# Refining a minibinder against a plasmid stabilization protein

The starting design is an 86-residue minibinder with three helices and a short strand, modelled against a plasmid stabilization protein from Candidatus Yanofskybacteria.

Target sequence: MDRIDKALKKLSEKEKIWVKEITKALQSGRFDNLNIKKLKIGYDIFRVRKGRIRIIYQIRKKEVFILKVGFRKEDTYRL

Starting binder: EEEEVEKLAKLAVEAFKPVLELEDDDEFFFVALPLNVKSKKLKKKVAKKTAKEMLKIAKKLGKGKKIIEEVENAAENAFEFLNIIQ

Computed backbone of the complex, before any changes:
Amino acid sequence: MDRIDKALKKLSEKEKIWVKEITKALQSGRFDNLNIKKLKIGYDIFRVRKGRIRIIYQIRKKEVFILKVGFRKEDTYRL
Amino acid sequence: EEEEVEKLAKLAVEAFKPVLELEDDDEFFFVALPLNVKSKKLKKKVAKKTAKEMLKIAKKLGKGKKIIEEVENAAENAFEFLNIIQ
């Protein structure tokens, strides 16, 4: 069983819905409700965040290319 | 079709260098997934080509074994991610 498969299966149903909503919004070019940051001036690379979810993508010539996905750990020692 | 695959892979690979330099303090996975390619077969071909090129860059930059292993998985990661979002 792949490491990413395990991580994806640990997502809550809410988090899975967020991933689907994020990817749909990226495909349609509708970014209004997304927390997006451009990561590097001179490159078309962005990060969208929602909850624990981080998706790094490139937009060029109507293509959206997912390059990296990340899941923030819950920080149990930040009490 | 092959020409489109190479074109798309080349565009993605140009962005990959700065992505490799990002800090990975969270659980992360490299993914080589073209979202707007309509054909699932074409998505998979682009992902495989892109991951292959990403690996060349990571090796040329002298990335460690952990990063190389993660980049080697980028195409498979794209397929698993695609299963979640459909």
């Amino acid at each position: 069983m792949d490491r990413i498969d395990k991580a994806l299966k640990k997502l809550s149903e809410k988090e899975k819905i967020w991933v689907k909503e994020i990817t749909k919004a990226l495909q349609s070019g509708r970014f209004d409700n997304l927390n997006i940051k451009k990561l590097k001036i001179g490159y078309d690379i962005f990060r969208v965040r929602k909850g624990r979810i981080r998706i790094i993508y490139q937009i060029r010539k109507k293509e959206v290319f997912i390059l990296k996905v990340g899941f923030r750990k819950e920080d149990t020692y930040r009490l | 079709e092959e020409e489109e695959v190479e074109k798309l892979a080349k565009l993605a690979v140009e962005a990959f260098k700065p992505v490799l330099e990002l800090e990975d303090d969270d659980e992360f996975f490299f993914v080589a997934l073209p979202l707007n390619v309509k054909s699932k077969k074409l998505k998979k071909k682009v992902a495989k080509k892109t991951a292959k090129e990403m690996l060349k860059i990571a090796k040329k930059l002298g990335k460690g074994k952990k990063i190389i292993e993660e980049v080697e998985n980028a195409a498979e990661n794209a397929f698993e991610f695609l299963n979640i979002i459909q």

The binder's strand and the loop after it run along the target's strand, with backbone hydrogen bonds from binder Glu27, Phe29, Val31, Leu33 and Leu35 to target Phe71, Val69, Leu67, Ile66 and Val64, respectively. On one side, the binder's first helix covers target Tyr43, Ile45, Gln58 and Arg60. On the other, its third helix meets target Ile4, Leu8, Val19 and Thr23.

All structures and outcomes here come from computational prediction, and real binding may differ. Changes are always made in the binder, and each variant is compared with the reference, the best design up to that point.

## 1. Positions 12 and 37

Lysine in place of Ala12, with glutamine in place of Val37, is predicted to be harmless. Gln37 hydrogen-bonds to target Glu63, which valine only grazed, but Lys12 gives up alanine's contact with target Phe65. The gain and loss may offset each other, and the starting design remains the reference.

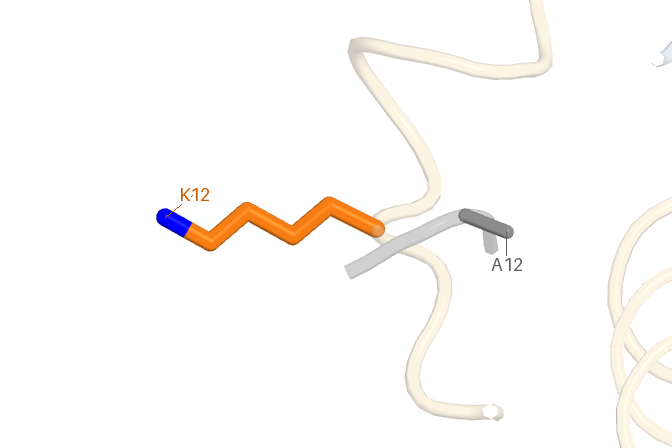
Lysine in place of Ala12, with the old binder laid onto the new pose; close-ups show old side chains gray, new ones orange and target residues blue, though none is near enough here. The close-ups each come from a single predicted structure, whose polar contacts are dashed; some don't hold up in repeat predictions, and the text doesn't count them.

## 2. Positions 18 and 84

With lysine in place of Pro18 and leucine in place of Ile84, predicted binding is stronger. Lys18 keeps proline's contacts with target Tyr43 and Ile45. Isoleucine reached only target Leu8, whereas Leu84 also meets target Lys16 and Val19. Leucine branches farther from the backbone and may fill this surface better, though neither change is tested alone. This variant becomes the reference.

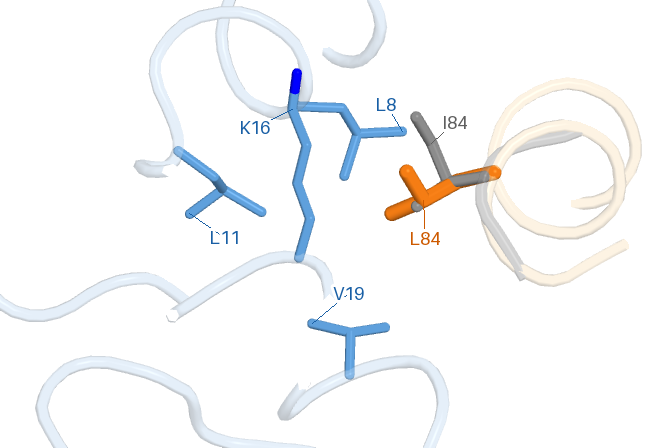
Leucine in place of Ile84, beside target Leu8, Leu11, Lys16 and Val19.

## 3. Positions 33 and 84

Phenylalanine in place of Leu33 and valine in place of Leu84 are expected to reduce affinity. Phe33 preserves the backbone bond and packing with target Ile66. The shorter Val84, like the original isoleucine, reaches only target Leu8, which suggests that leucine's reach matters. Both changes are dropped.

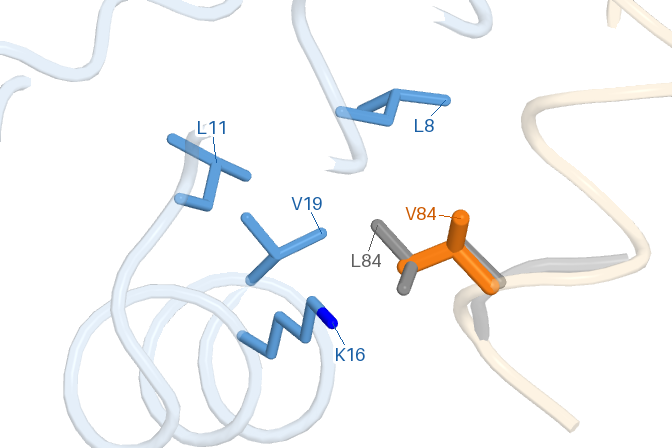
Valine in place of Leu84, beside target Leu8, Leu11, Lys16 and Val19.

## 4. Positions 25 and 77

Tyrosine in place of both Asp25 and Asn77 leaves predicted binding about the same. Tyr25 loses aspartate's contacts with target Arg54 and Gly70, while Tyr77 keeps target Ile4 and adds target Asp2. An aromatic ring appears to fit at 77, but the reference stands.

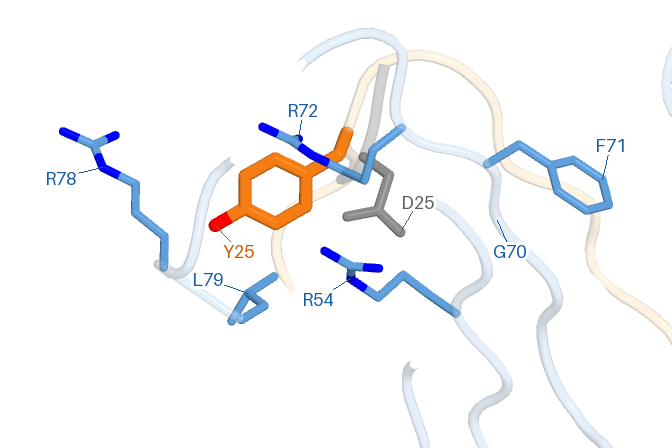
Tyrosine in place of Asp25, near target Arg54, Gly70, Phe71 and Arg72.

## 5. Positions 11 and 21

Phenylalanine in place of Leu11, plus aspartate in place of Glu21, is computed to be neutral. Phe11 lies against target Arg60 as leucine did. The shorter Asp21 loses the salt bridge to target Lys40, so that pairing seems dispensable. Neither change is kept.

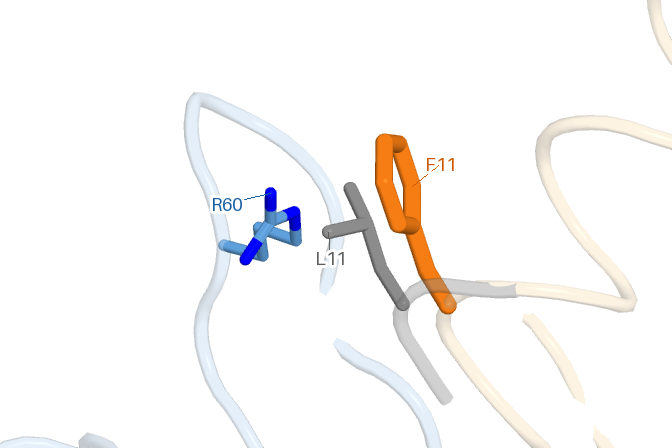
Phenylalanine in place of Leu11, next to target Arg60.

## 6. Positions 7 and 76

Arginine in place of Lys7, with lysine in place of Glu76, is predicted to be helpful. Neither old residue held a steady contact. Now Arg7 forms a salt bridge with target Glu63, and Lys76 rests against target Asp2. Reversing the charge at 76 plausibly suits that acidic neighbor, although either change could be responsible. Both enter the reference.

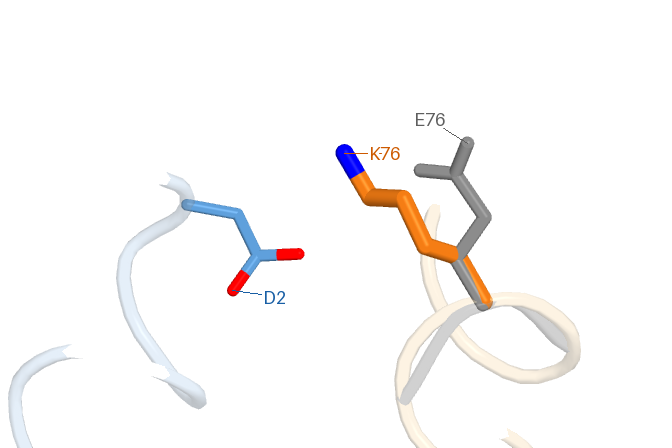
Lysine in place of Glu76, next to target Asp2.

## 7. Positions 11 and 80

Isoleucine in place of Leu11 and serine in place of Glu80 are expected to leave affinity much as it is. Ile11 exchanges packing on target Arg60 for a backbone hydrogen bond to target Gln58. Glu80 sat near the like charges of target Asp2 and Asp5; serine hydrogen-bonds to Asp5 instead, but loses the packing on target Ile4. These trades may cancel, and the reference is unchanged.

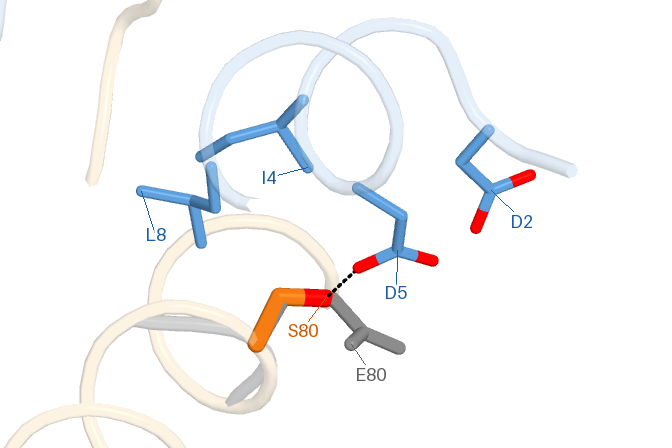
Serine in place of Glu80, among target Asp2, Ile4, Asp5 and Leu8.

## 8. Positions 12 and 15

Leucine in place of Ala12, with glycine in place of Ala15, makes little predicted difference. Leu12 still touches target Phe65, while Gly15, lacking a methyl group, only brushes target Ile45 and Gln58. Binder Leu8 and Leu11 take over from binder Val46 and Thr50 against target Phe65, perhaps compensating. Neither change is carried forward.

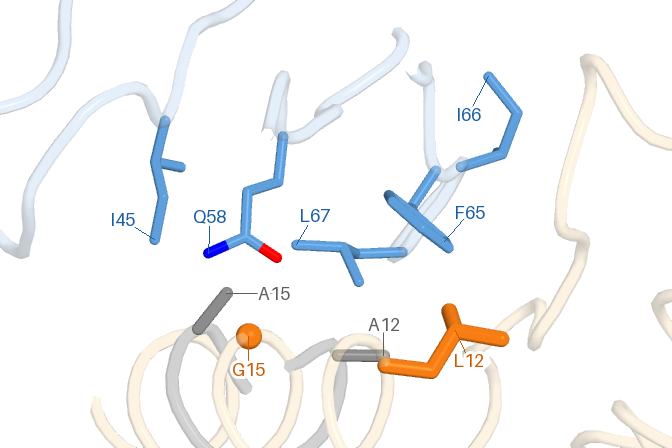
Leucine in place of Ala12 and glycine in place of Ala15, near target Ile45, Gln58 and Phe65.

## 9. Positions 77 and 81

The variant with phenylalanine in place of Asn77 and isoleucine in place of Phe81 is expected to be a much weaker binder. Phe77 extends from target Ile4 to Leu8, Val69 and Phe71. However, Phe81 spanned target Val19, Thr23, Ile66 and Val69, and isoleucine loses that whole hydrophobic patch. Since tyrosine was tolerated at 77, losing the ring at 81 is the likelier cause. The reference stays.

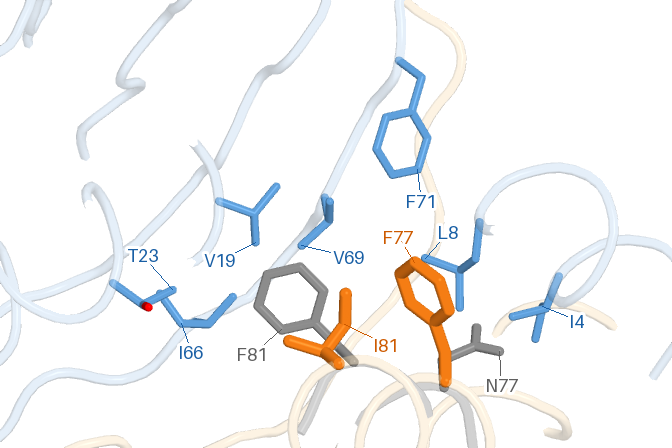
Phenylalanine in place of Asn77 and isoleucine in place of Phe81, among target Ile4, Leu8, Val19, Thr23, Ile66 and Val69.

## 10. Positions 16 and 31

Aspartate in place of Phe16, with tyrosine in place of Val31, is computed to be strongly unfavorable. Val31 packed against target Ile66 and Val69 and bonded to the backbone of target Leu67; Tyr31 loses all this and touches target Lys68 instead. The ring may be too bulky for the strand pairing. Position 16 hardly meets the target, but a charge there could disturb the binder's own fold. Both changes are set aside.

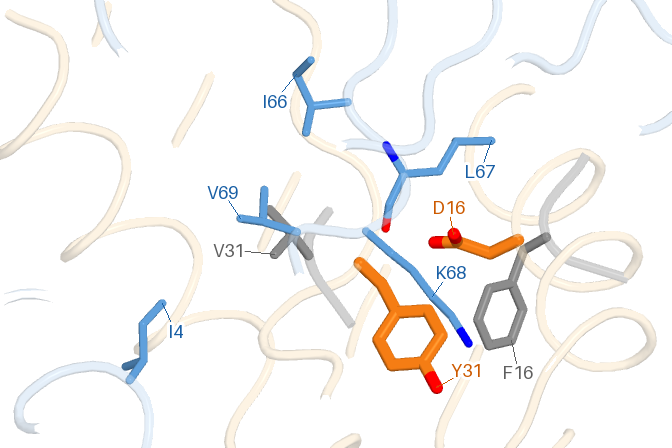
Tyrosine in place of Val31 and aspartate in place of Phe16, near target Ile66, Leu67, Lys68 and Val69.

## 11. Positions 18 and 32

With serine in place of Lys18 and leucine in place of Ala32, predicted binding is weaker. Ser18 keeps target Tyr43 and gains a backbone hydrogen bond to target Lys40, but loses target Ile45, which both proline and lysine reached. Leu32 makes little contact, yet binder Val46 and Thr50 leave target Phe65, so its bulk may shift the local packing. The reference holds.

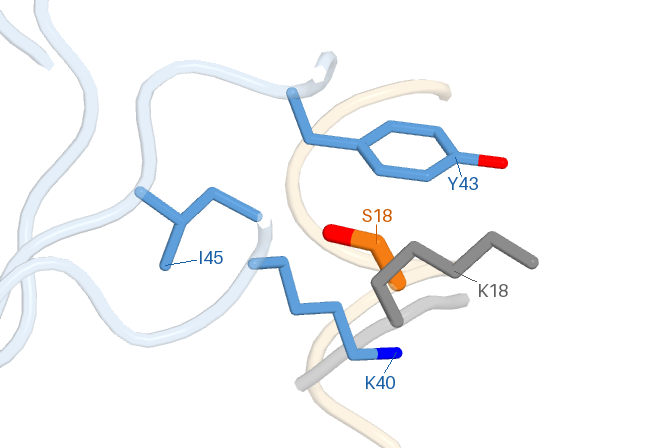
Serine in place of Lys18, beside target Lys40, Tyr43 and Ile45.

## 12. Positions 7 and 11

Alanine in place of Arg7 and phenylalanine in place of Leu11 are predicted to be harmless. The salt bridge to target Glu63 disappears, but the backbone of binder residues 35 to 37 bonds to that glutamate instead. Phe11 keeps target Arg60 and adds a backbone bond to target Gln58. Arg7 thus looks replaceable, hinting that Lys76 mattered more in variant 6. The reference is retained.

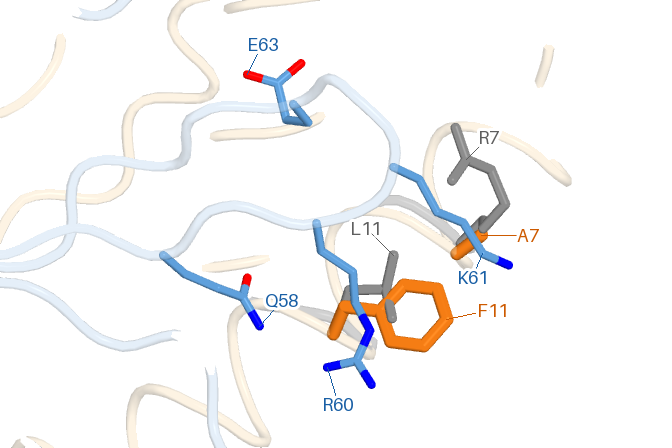
Phenylalanine in place of Leu11 and alanine in place of Arg7, near target Gln58, Arg60 and Glu63.

## 13. Positions 34 and 35

Valine in place of Pro34, with alanine in place of Leu35, is predicted to be harmful. Val34 still contacts target Phe65. Ala35 keeps its backbone bonds and touches target Val64 and Ile66, but no longer packs against target Gln27. The smaller side chain, or a looser loop without proline, could explain the result. Neither change is adopted.

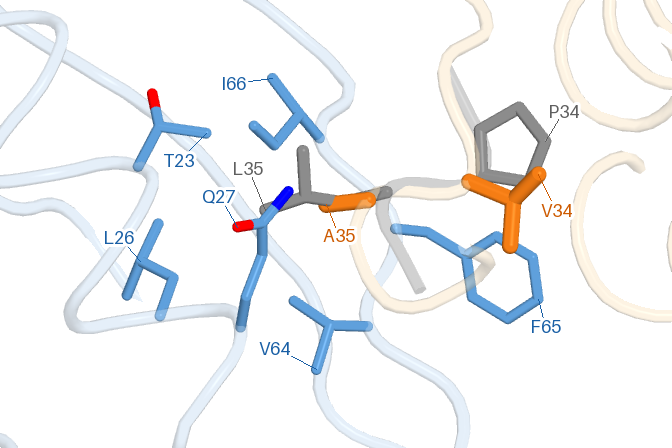
Alanine in place of Leu35 and valine in place of Pro34, near target Gln27, Val64, Phe65 and Ile66.

## 14. Positions 4 and 12

Asparagine in place of both Glu4 and Ala12 has little effect on expected affinity. Asn4 removes a like charge near target Glu63, while Asn12 leaves target Phe65 and binder Lys18 loses target Tyr43 and Ile45. The contacts do not readily explain why this costs so little. The reference remains.

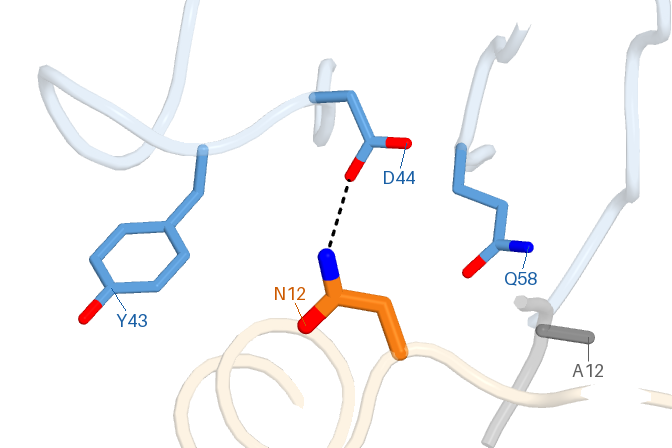
Asparagine in place of Ala12, with the old binder laid onto the new pose, near target Tyr43, Asp44 and Gln58.

## 15. Positions 36 and 86

Threonine in place of Asn36, with aspartate in place of Gln86, is computed to be neutral. Thr36 keeps the packing on target Gln27 and Val64, and hydrogen-bonds to the backbone of target Val64 rather than Lys62. Either small polar residue seems to serve. Gln86 only grazed target Lys20, and aspartate makes no lasting contact. Neither change is kept.

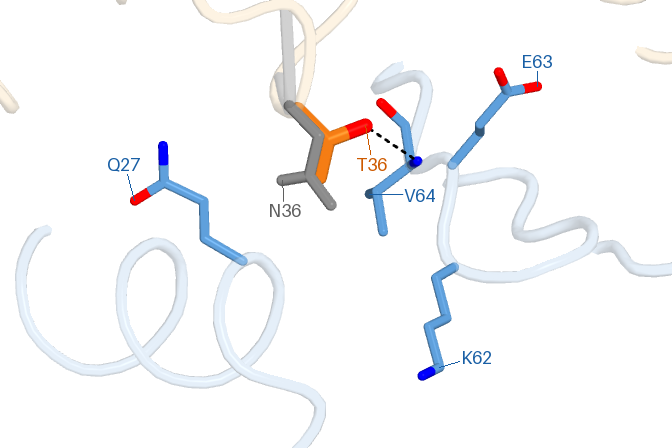
Threonine in place of Asn36, beside target Gln27, Lys62, Glu63 and Val64.

## 16. Positions 11 and 85

With aspartate in place of Leu11 and valine in place of Ile85, predicted binding is essentially unchanged. Asp11 forms a salt bridge with target Arg60, and Val85 adds target Val19 and Lys20 to its contact with Thr23. Meanwhile binder Phe29 loses its packing on target Val69, and binder Phe81 on target Thr23, possibly offsetting those gains. The reference stands.

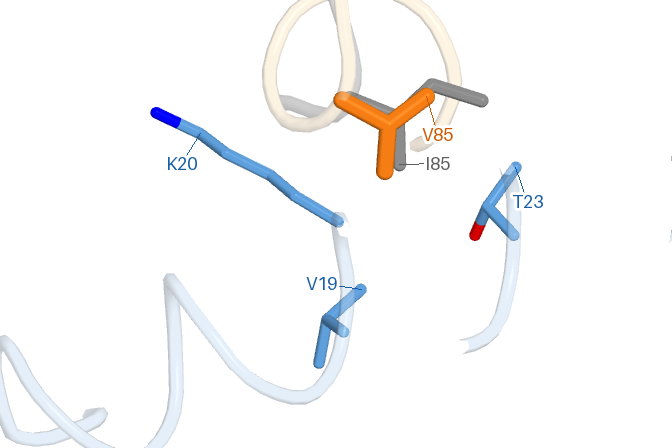
Valine in place of Ile85, beside target Val19, Lys20 and Thr23.

## 17. Positions 19 and 30

Tryptophan in place of both Val19 and Phe30 is expected to reduce affinity. Trp19 keeps target Ile45 and Lys68 and reaches target Leu39 and Ile56, but loses target Leu67. Trp30 lies on target Lys68 as phenylalanine did. Binder Phe28 loses its backbone bond to target Arg3, and binder Phe81 leaves target Ile66, suggesting that the added bulk displaces neighbors. Both changes are discarded.

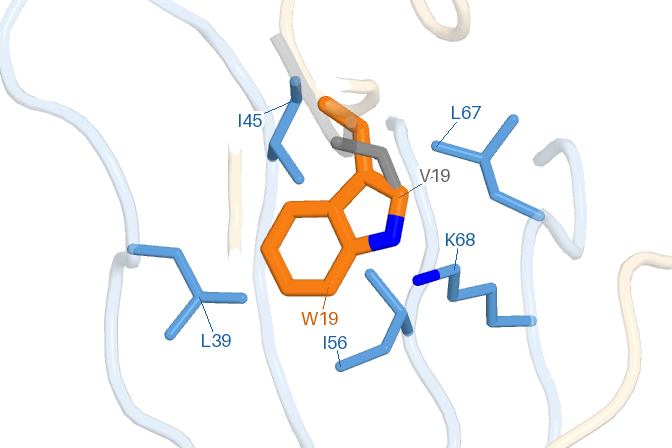
Tryptophan in place of Val19, among target Leu39, Ile45, Ile56, Leu67 and Lys68.

## The resulting design

The best design is variant 6, which carries Arg7, Lys18, Lys76 and Leu84. It is expected to be a stronger binder than the start, and its interface is modelled with confidence.

Final binder: EEEEVERLAKLAVEAFKKVLELEDDDEFFFVALPLNVKSKKLKKKVAKKTAKEMLKIAKKLGKGKKIIEEVENAAKNAFEFLNLIQ

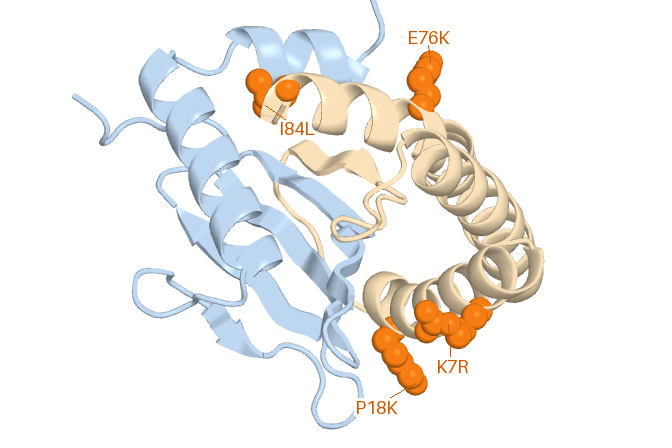
The final complex, with the target pale blue, the binder pale orange and the side chains that differ from the start as orange spheres.

## What this target wants

Because changes came in pairs, preferences at single positions are inferences. The predictions favor a binder that pairs its backbone with target residues 64 to 71 and packs hydrophobic side chains alongside. That means a compact valine at binder position 31, an aromatic ring at 81 over target Val19, Thr23, Ile66 and Val69, and leucine at 84 reaching target Leu8, Lys16 and Val19. Binder Phe29, never varied, also packs broadly, and the Pro34 and Leu35 pair is worth preserving.

At the edges, the predictions favor lysine at binder position 76 near target Asp2 and, less clearly, lysine at 18 over target Tyr43 and Ile45. Binder positions 11 and 12 accept varied chemistry, and individual salt bridges appear dispensable.

The changes to avoid, each seen in a variant with weaker predicted binding, are smaller side chains at binder positions 18, 35, 81 and 84, extra bulk at 19 and 30 to 33, and a charge at 16.